# Designing a minibinder for a Ralstonia DUF4265 protein

A protein surface made of strands and loops poses a mixed chemical problem. Its exposed backbone groups and charged side chains are comfortable in water, while its hydrophobic side chains favor burial. A binder has to cover the greasy parts without stranding the polar ones. Here such a surface belongs to a DUF4265 domain-containing protein from Ralstonia.

Target sequence: MEADLHNLVDEREGVFKVVVSLPEDAWHNFSSELLWAEALEDGTMRVLNTPFFAKGLSYQDVISIKVESDGIFFNSVVSSGGHSTYRLIRNESVDDEIFKGRWGGLAELGCTYESFLIGSAYMYAIDVPPSTDVRKVYSLLEAGEKDEIWDFDEGKYAGSNY

The starting minibinder has 72 residues: SWRLNLELGDYGVRFILRKEGDKYSLSVKYPDEDSEWERSEFDTYLELRDAFVEAVREGIEYLRSKGVKVPN

Predicted structure:
Amino acid sequence: MEADLHNLVDEREGVFKVVVSLPEDAWHNFSSELLWAEALEDGTMRVLNTPFFAKGLSYQDVISIKVESDGIFFNSVVSSGGHSTYRLIRNESVDDEIFKGRWGGLAELGCTYESFLIGSAYMYAIDVPPSTDVRKVYSLLEAGEKDEIWDFDEGKYAGSNY
Amino acid sequence: SWRLNLELGDYGVRFILRKEGDKYSLSVKYPDEDSEWERSEFDTYLELRDAFVEAVREGIEYLRSKGVKVPN
Repeated sequence: MEADLHNLVDEREGVFKVVVSLPEDAWHNFSSELLWAEALEDGTMRVLNTPFFAKGLSYQDVISIKVESDGIFFNSVVSSGGHSTYRLIRNESVDDEIFKGRWGGLAELGCTYESFLIGSAYMYAIDVPPSTDVRKVYSLLEAGEKDEIWDFDEGKYAGSNY
Repeated sequence: SWRLNLELGDYGVRFILRKEGDKYSLSVKYPDEDSEWERSEFDTYLELRDAFVEAVREGIEYLRSKGVKVPN
């Protein structure tokens, strides 16, 4: 996946596609992932979407970047935005009504998601805002996994003990 | 207004892209101790973008001329 150095967004000046390199042993054989990010006034950028694969990185994190010959690349998290990230893969045998019912609990806690179809399975990148009790989110994710509704993975934990 | 700070890999060639009001600017600094920021101004985003792409290419050529192995 290549980023285009010419790709600056007209309507949202200062919004860029940022490449995140992924480990070679990524279970879906992806070597990179694209994120949207907006330039801030201090030379850093804010992440504008929730990663599907990258670990340690969430929506609203402030990041530094590097340029390479083939794109603009994620370098490091400069400041956490306080959002946590989880990913889940929906069990293909579970119908929409069962899934939506279980998702309803996460939505009531304040979670949102982006989805992506991998082959015949849906993958969800779940955003947990700072105001949400991540421990309750994790408990619901574990319950869904035990009940074979989904498999899940933690991208980044940013919760507090309140 | 916005600003974006960039480094070419870990090689010390640095860029600042900036919009302030109706003006765009590109600043470039090479890794020598005596080097200074070289700033250019543009009236349009497209001019800034084209200048930035060229500045990256020039930075890569500079590094390679100094024996630095810069991946393609």

Every structure and binding effect described here is computed rather than measured. Each round makes one substitution in the template, meaning the best binder so far.

## The first strand

Round 1 tries Trp2Tyr. The binder's tryptophan lies against target Glu13, Gly14, Phe16 and Ala39. The model says that the substitution weakens the interface. The variant cannot be placed reliably, so its contacts are unknown, but tyrosine's single ring may cover this patch less fully than the larger indole.

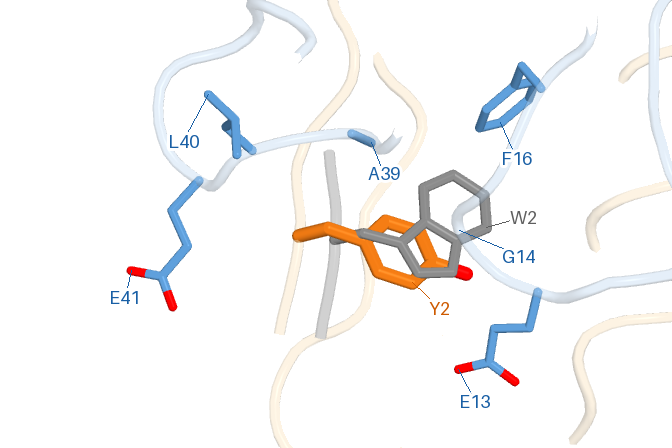
Trp2Tyr, with the old side chain in gray, the new one in orange, and target Glu13, Gly14, Phe16, Ala39, Leu40 and Glu41 in blue. These views use one predicted model apiece and draw its polar contacts as dashes; some don't hold up in repeat predictions, and the text doesn't count them.

Round 2 tries Asn5Arg. The binder's asparagine rests on target Gly43, and their backbones share a hydrogen bond. In the variant, predicted binding is weaker than in the template. Arginine keeps both interactions, while binder Trp2 gains a hydrogen bond to target Glu13 and binder Arg3 reaches target Asp42. These contacts do not explain the decline.

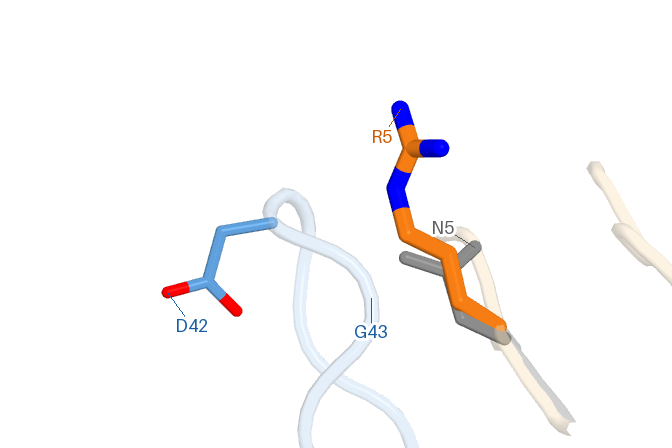
Asn5Arg beside target Asp42 and Gly43.

Round 3, Asn5Leu, replaces the same neighbor of target Gly43 with a nonpolar residue of similar size. The computed effect on binding is unfavorable, and no dependable pose emerges. Together with the arginine result, this suggests that asparagine's particular shape and polarity matter here.

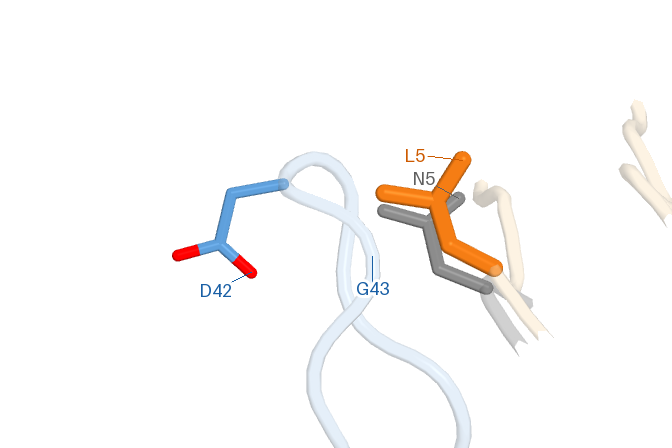
Asn5Leu beside target Asp42 and Gly43.

## The helix, the first strand and its flanking loops

Round 4 tries Val56Ile in the binder's helix, where valine touches target Val67. The model predicts a weaker interface. It offers no trustworthy arrangement of the two chains, so crowding by the extra carbon is only a possibility.

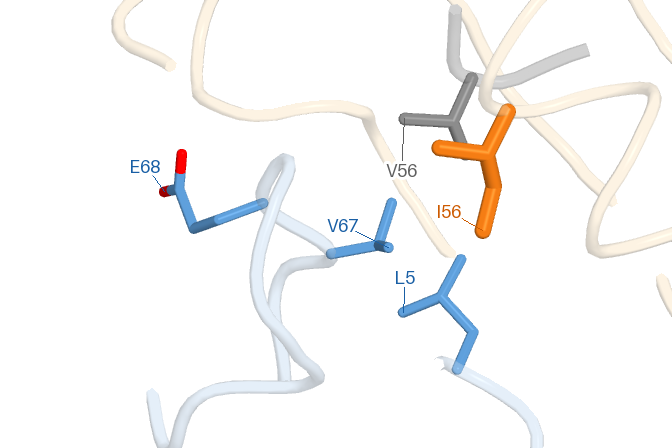
Val56Ile with target Leu5, Val67 and Glu68.

Round 5 tries Gly9Lys in the loop after the binder's first strand, where glycine forms a backbone hydrogen bond with target Val67. The variant is expected to bind far more weakly than the template, and its pose is unresolved. Glycine can adopt backbone angles that strain other residues, and the loop may need that freedom to meet the target.

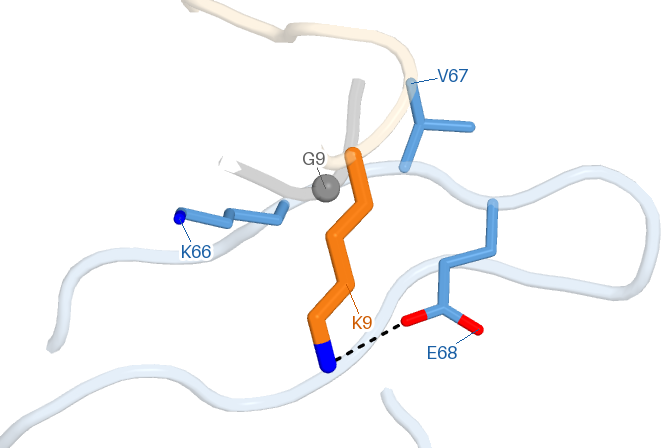
Gly9Lys with target Lys66, Val67 and Glu68.

Round 6, Asn5Gly, removes the binder's side chain next to target Gly43. The predicted effect is strongly unfavorable, with no reliable placement of the binder. Glycine probably loosens the strand, besides giving up whatever fit asparagine provides.

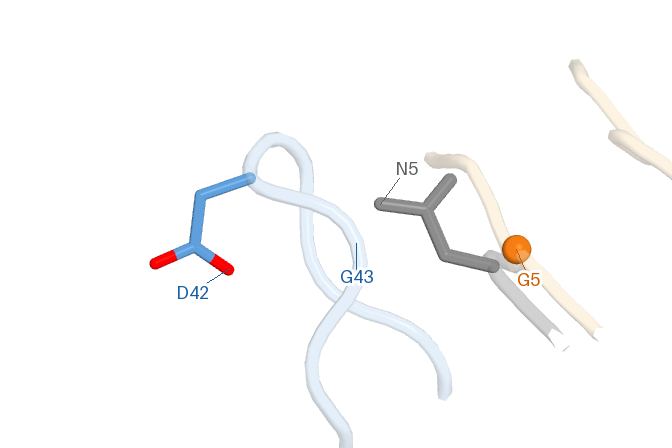
Asn5Gly beside target Asp42 and Gly43.

Round 7 tries Tyr45Trp in the helix, where the binder's tyrosine only grazes target Val9 and Asp10. According to the model, this weakens the interface. The new contacts cannot be assigned with confidence, though the larger ring system may be hard to fit beside this target loop.

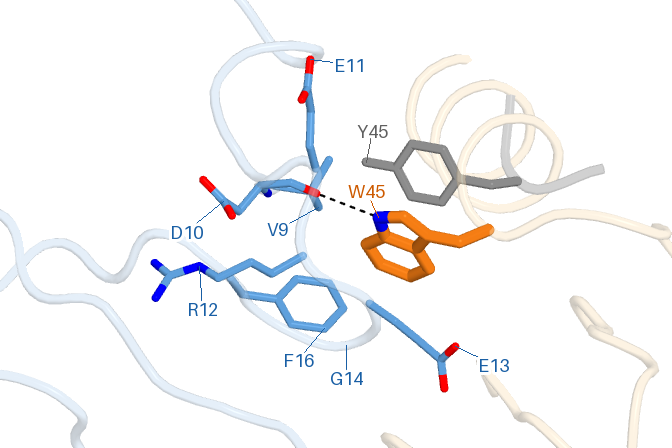
Tyr45Trp with the target stretch from Val9 to Gly14, and Phe16.

Round 8 tries Ser1Asn at the binder's amino terminus, which brushes target Glu41. In this variant, predicted binding is stronger than in the template, and Asn1 is carried forward. Asparagine makes the same marginal contact as serine, so the contacts leave the gain unexplained.

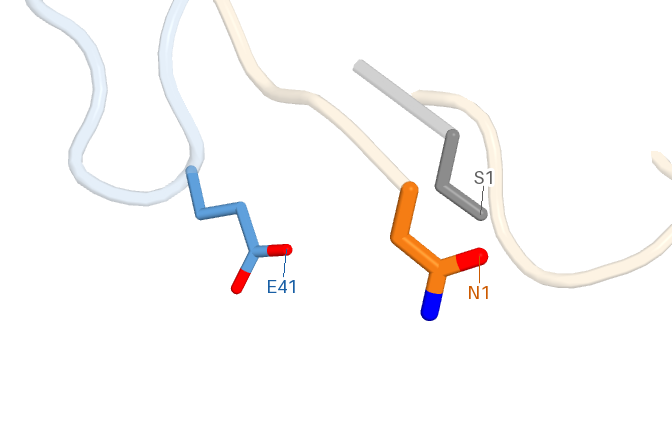
Ser1Asn near target Glu41.

Round 9 makes Gly9Thr in the new template, at the loop residue that hydrogen bonds to the backbone of target Val67. The computed effect is strongly unfavorable, and no convincing pose is found. Threonine and lysine differ greatly yet fare alike, which points to a need for glycine's flexibility or small size.

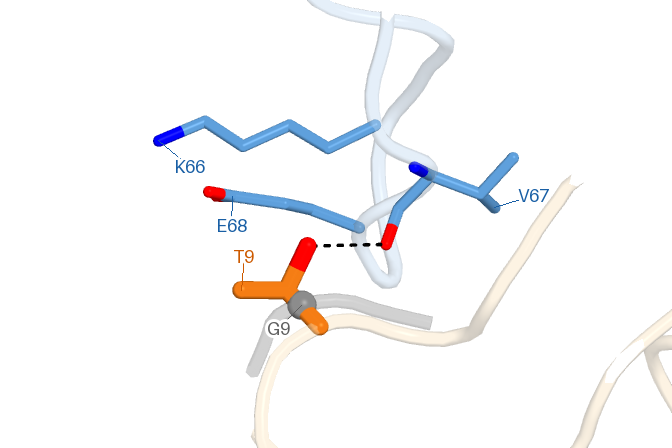
Gly9Thr with target Lys66, Val67 and Glu68.

Round 10, Ile60Val, shortens a binder helix residue that leans on target Ser69. The model says that the interface weakens. Valine still touches Ser69, so no lost partner accounts for the result, although the smaller side chain may fit less snugly.

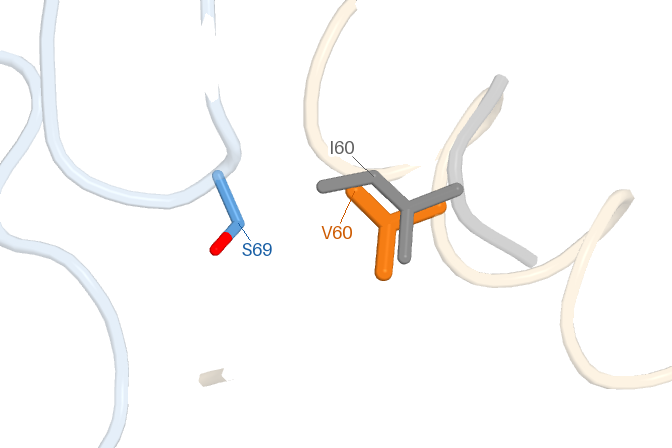
Ile60Val beside target Ser69.

Round 11 tries Leu4Asp in the first strand. The binder's leucine sits among target Phe16, Met45 and Ile65. Modelled binding is weaker in the variant than in the template. The binder adopts a different pose, with Asp4 near the like charge of target Glu154. A likely reason is that the hydrophobic patch cannot repay the cost of stripping water from a carboxylate.

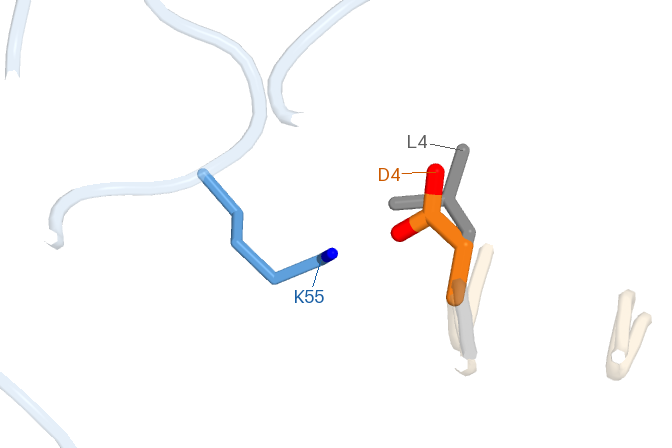
Leu4Asp near target Lys55, with the old binder laid onto the new pose.

## The helix and the target's amino-terminal loop

Round 12 tries Leu46Val, at a binder residue that touches target Glu11. The predicted effect on binding is roughly neutral, and the template keeps leucine. Valine has no persistent contact with the target, which suggests that the contact with Glu11 contributes little.

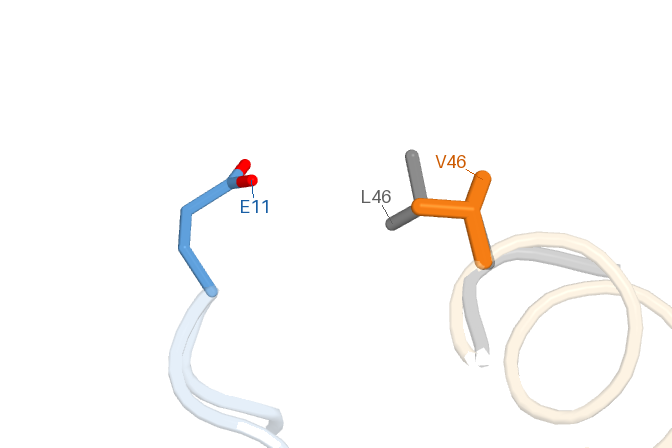
Leu46Val near target Glu11.

Round 13 tries Tyr45Met. In the current template, the tyrosine hydrogen bonds to the backbone of target Asp10 and lies along target Glu11, Arg12 and Glu13. The model predicts a much stronger interface, and Met45 joins Asn1 in the template.

The methionine settles against target Val9 and Phe16. Elsewhere, binder Trp2 gains contact with target Phe16, binder Phe52 meets target Leu8, and binder Arg49 hydrogen bonds to the backbone of target His6. The salt bridge from binder Lys19 to target Glu13 is lost. A slim, flexible side chain seems to reach hydrophobic surface that the rigid rings of tyrosine and tryptophan fit less well, perhaps letting the whole helix seat better.

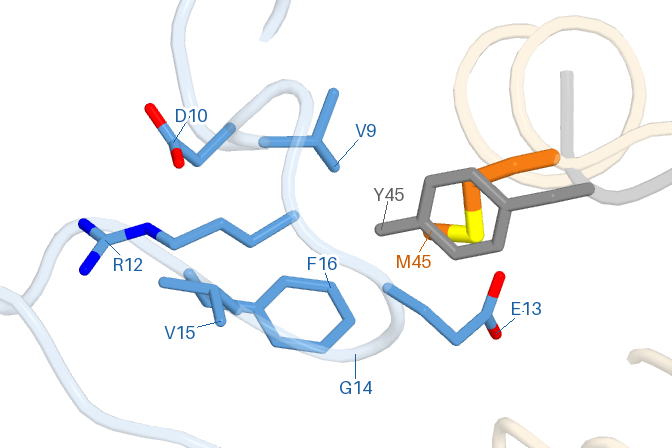
Tyr45Met with target Val9, Asp10 and the stretch from Arg12 to Phe16.

Round 14 tries Val56Ile again, now in a template where the valine rests on target Leu5. The variant's predicted binding is weaker than the template's. Isoleucine contacts target Val67 instead of Leu5. A decline in both backgrounds suggests that valine's size suits this space better.

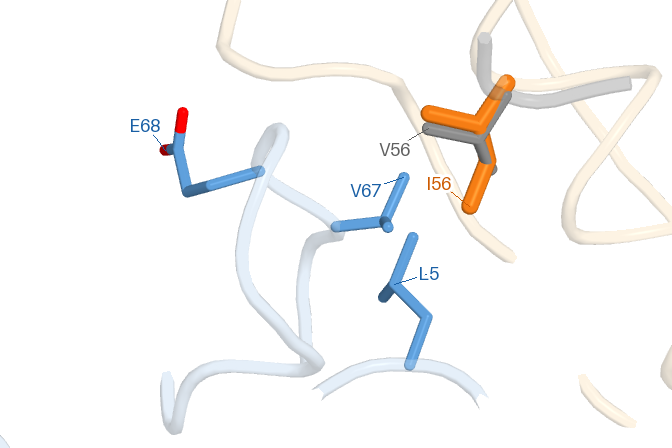
Val56Ile with target Leu5, Val67 and Glu68.

## Residues facing the target's strands

Round 15, Leu6Ala, trims a residue of the binder's first strand that lies against target Ile65 and Lys66. The computed effect is favorable, and Ala6 enters the template. Alanine only skims target Ile65 and Val67, while binder Phe52 gains contact with target Ile72. Removing bulk may let the phenylalanine settle closer, so that a contact given up at one position is repaid at another.

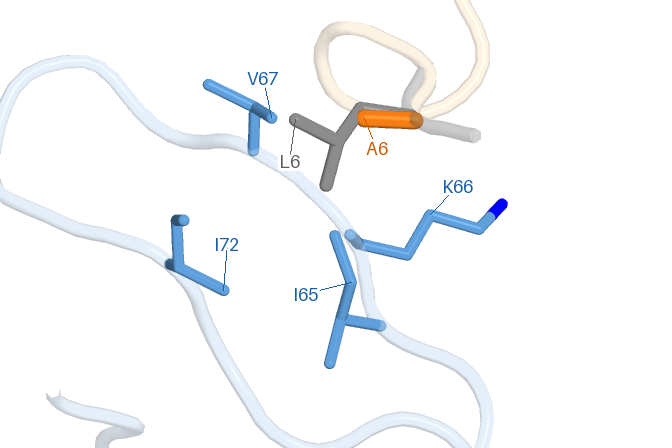
Leu6Ala with target Ile65, Lys66, Val67 and Ile72.

Round 16 tries Asn5Ala. The template's asparagine still rests on target Gly43 and shares a backbone hydrogen bond with it. The model says that the substitution greatly weakens the interface. Alanine keeps the hydrogen bond but loses the packing, and binder Trp2 loses both its hydrogen bond and its packing with target Glu13. Binder Ala6 gains packing with target Ile65, and binder Lys19 regains its salt bridge to target Glu13. Since arginine, leucine, glycine and alanine all fall short, a compact polar side chain may help position this strand.

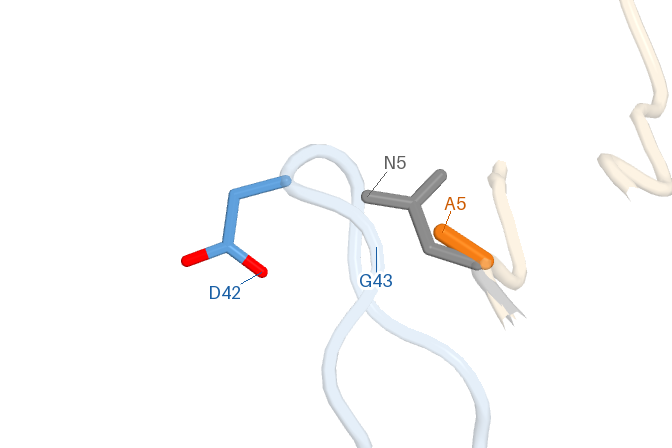
Asn5Ala beside target Asp42 and Gly43.

Round 17 tries Arg3Tyr. The binder's arginine makes backbone hydrogen bonds with target Leu40 and Gly43, and also packs against Gly43. The variant is predicted to bind far more weakly than the template. Tyrosine touches target Glu41, Asp42 and Gly43 but keeps only the hydrogen bond to Leu40. Packing is also lost between binder Trp2 and target Glu13, and between binder Asn5 and target Gly43. The ring probably disturbs the strand pairing, and removing a positive charge near an acidic loop may add to the cost.

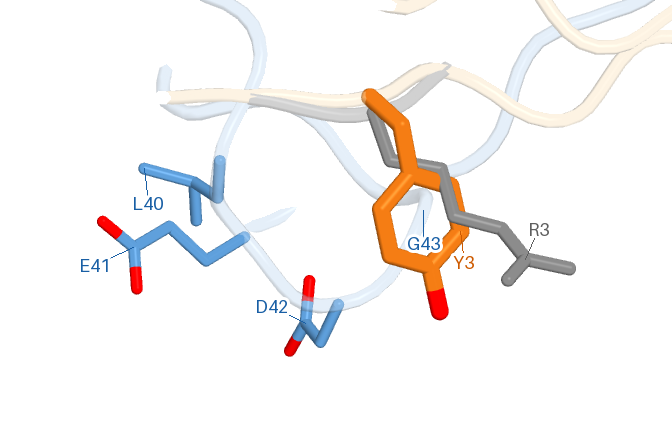
Arg3Tyr with target Leu40, Glu41, Asp42 and Gly43.

Round 18 tries Phe52Thr in the helix, where the binder's ring contacts target Leu8, Val67 and Ile72. The predicted effect is strongly unfavorable. Threonine makes no lasting contact with the target, and binder Met45 leaves target Val9. Hydrogen bonds from binder Trp2 to target Glu13 and from binder Arg49 to target His6 disappear, although the salt bridge from binder Lys19 to target Glu13 returns. The ring appears to be an anchor that also holds other contacts in place.

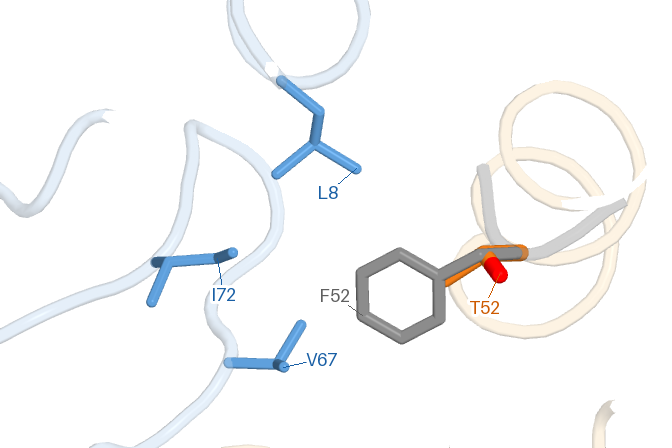
Phe52Thr with target Leu8, Val67 and Ile72.

## The whole interface

The best design carries Ser1Asn, Leu6Ala and Tyr45Met, and its predicted binding is far better than that of the starting design.

Final sequence: NWRLNAELGDYGVRFILRKEGDKYSLSVKYPDEDSEWERSEFDTMLELRDAFVEAVREGIEYLRSKGVKVPN

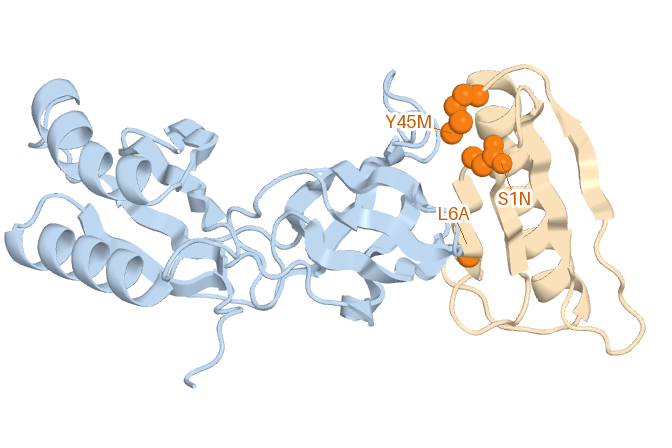
The final complex, with the target in pale blue, the binder in pale orange, and the side chains that differ from the start as orange spheres.

The predictions favor a binder that pairs its backbone with the target's. In the confidently modelled final complex, binder Arg3 and Asn5 bond to the target segment from Leu40 to Gly43, while binder Glu7 and Gly9 bond to target Val67. Residue identity matters even for these backbone contacts: arginine at 3, asparagine at 5 and glycine at 9 outperform every replacement tried. Binder Asp10 adds a salt bridge to target Lys66, and binder Tyr24 and Arg49 hydrogen bond to target Glu13 and His6 respectively, though no round tests these three positions.

The predictions also favor hydrophobic side chains sized to their sites. On the binder, that means tryptophan at 2, leucine at 4 and flexible methionine at 45 around target Phe16, with phenylalanine at 52 spanning target Leu8, Val67 and Ile72. Small alanine is preferred at 6, valine at 56 and isoleucine at 60. Asparagine at 1 helps for no evident reason, and position 46 accepts leucine or valine.

The binder changes that the predictions disfavor are a negative charge at 4, aromatic rings at 3 or 45, a side chain at 9, replacement of asparagine at 5, extra bulk at 6 or 56, and smaller side chains at 2, 52 or 60.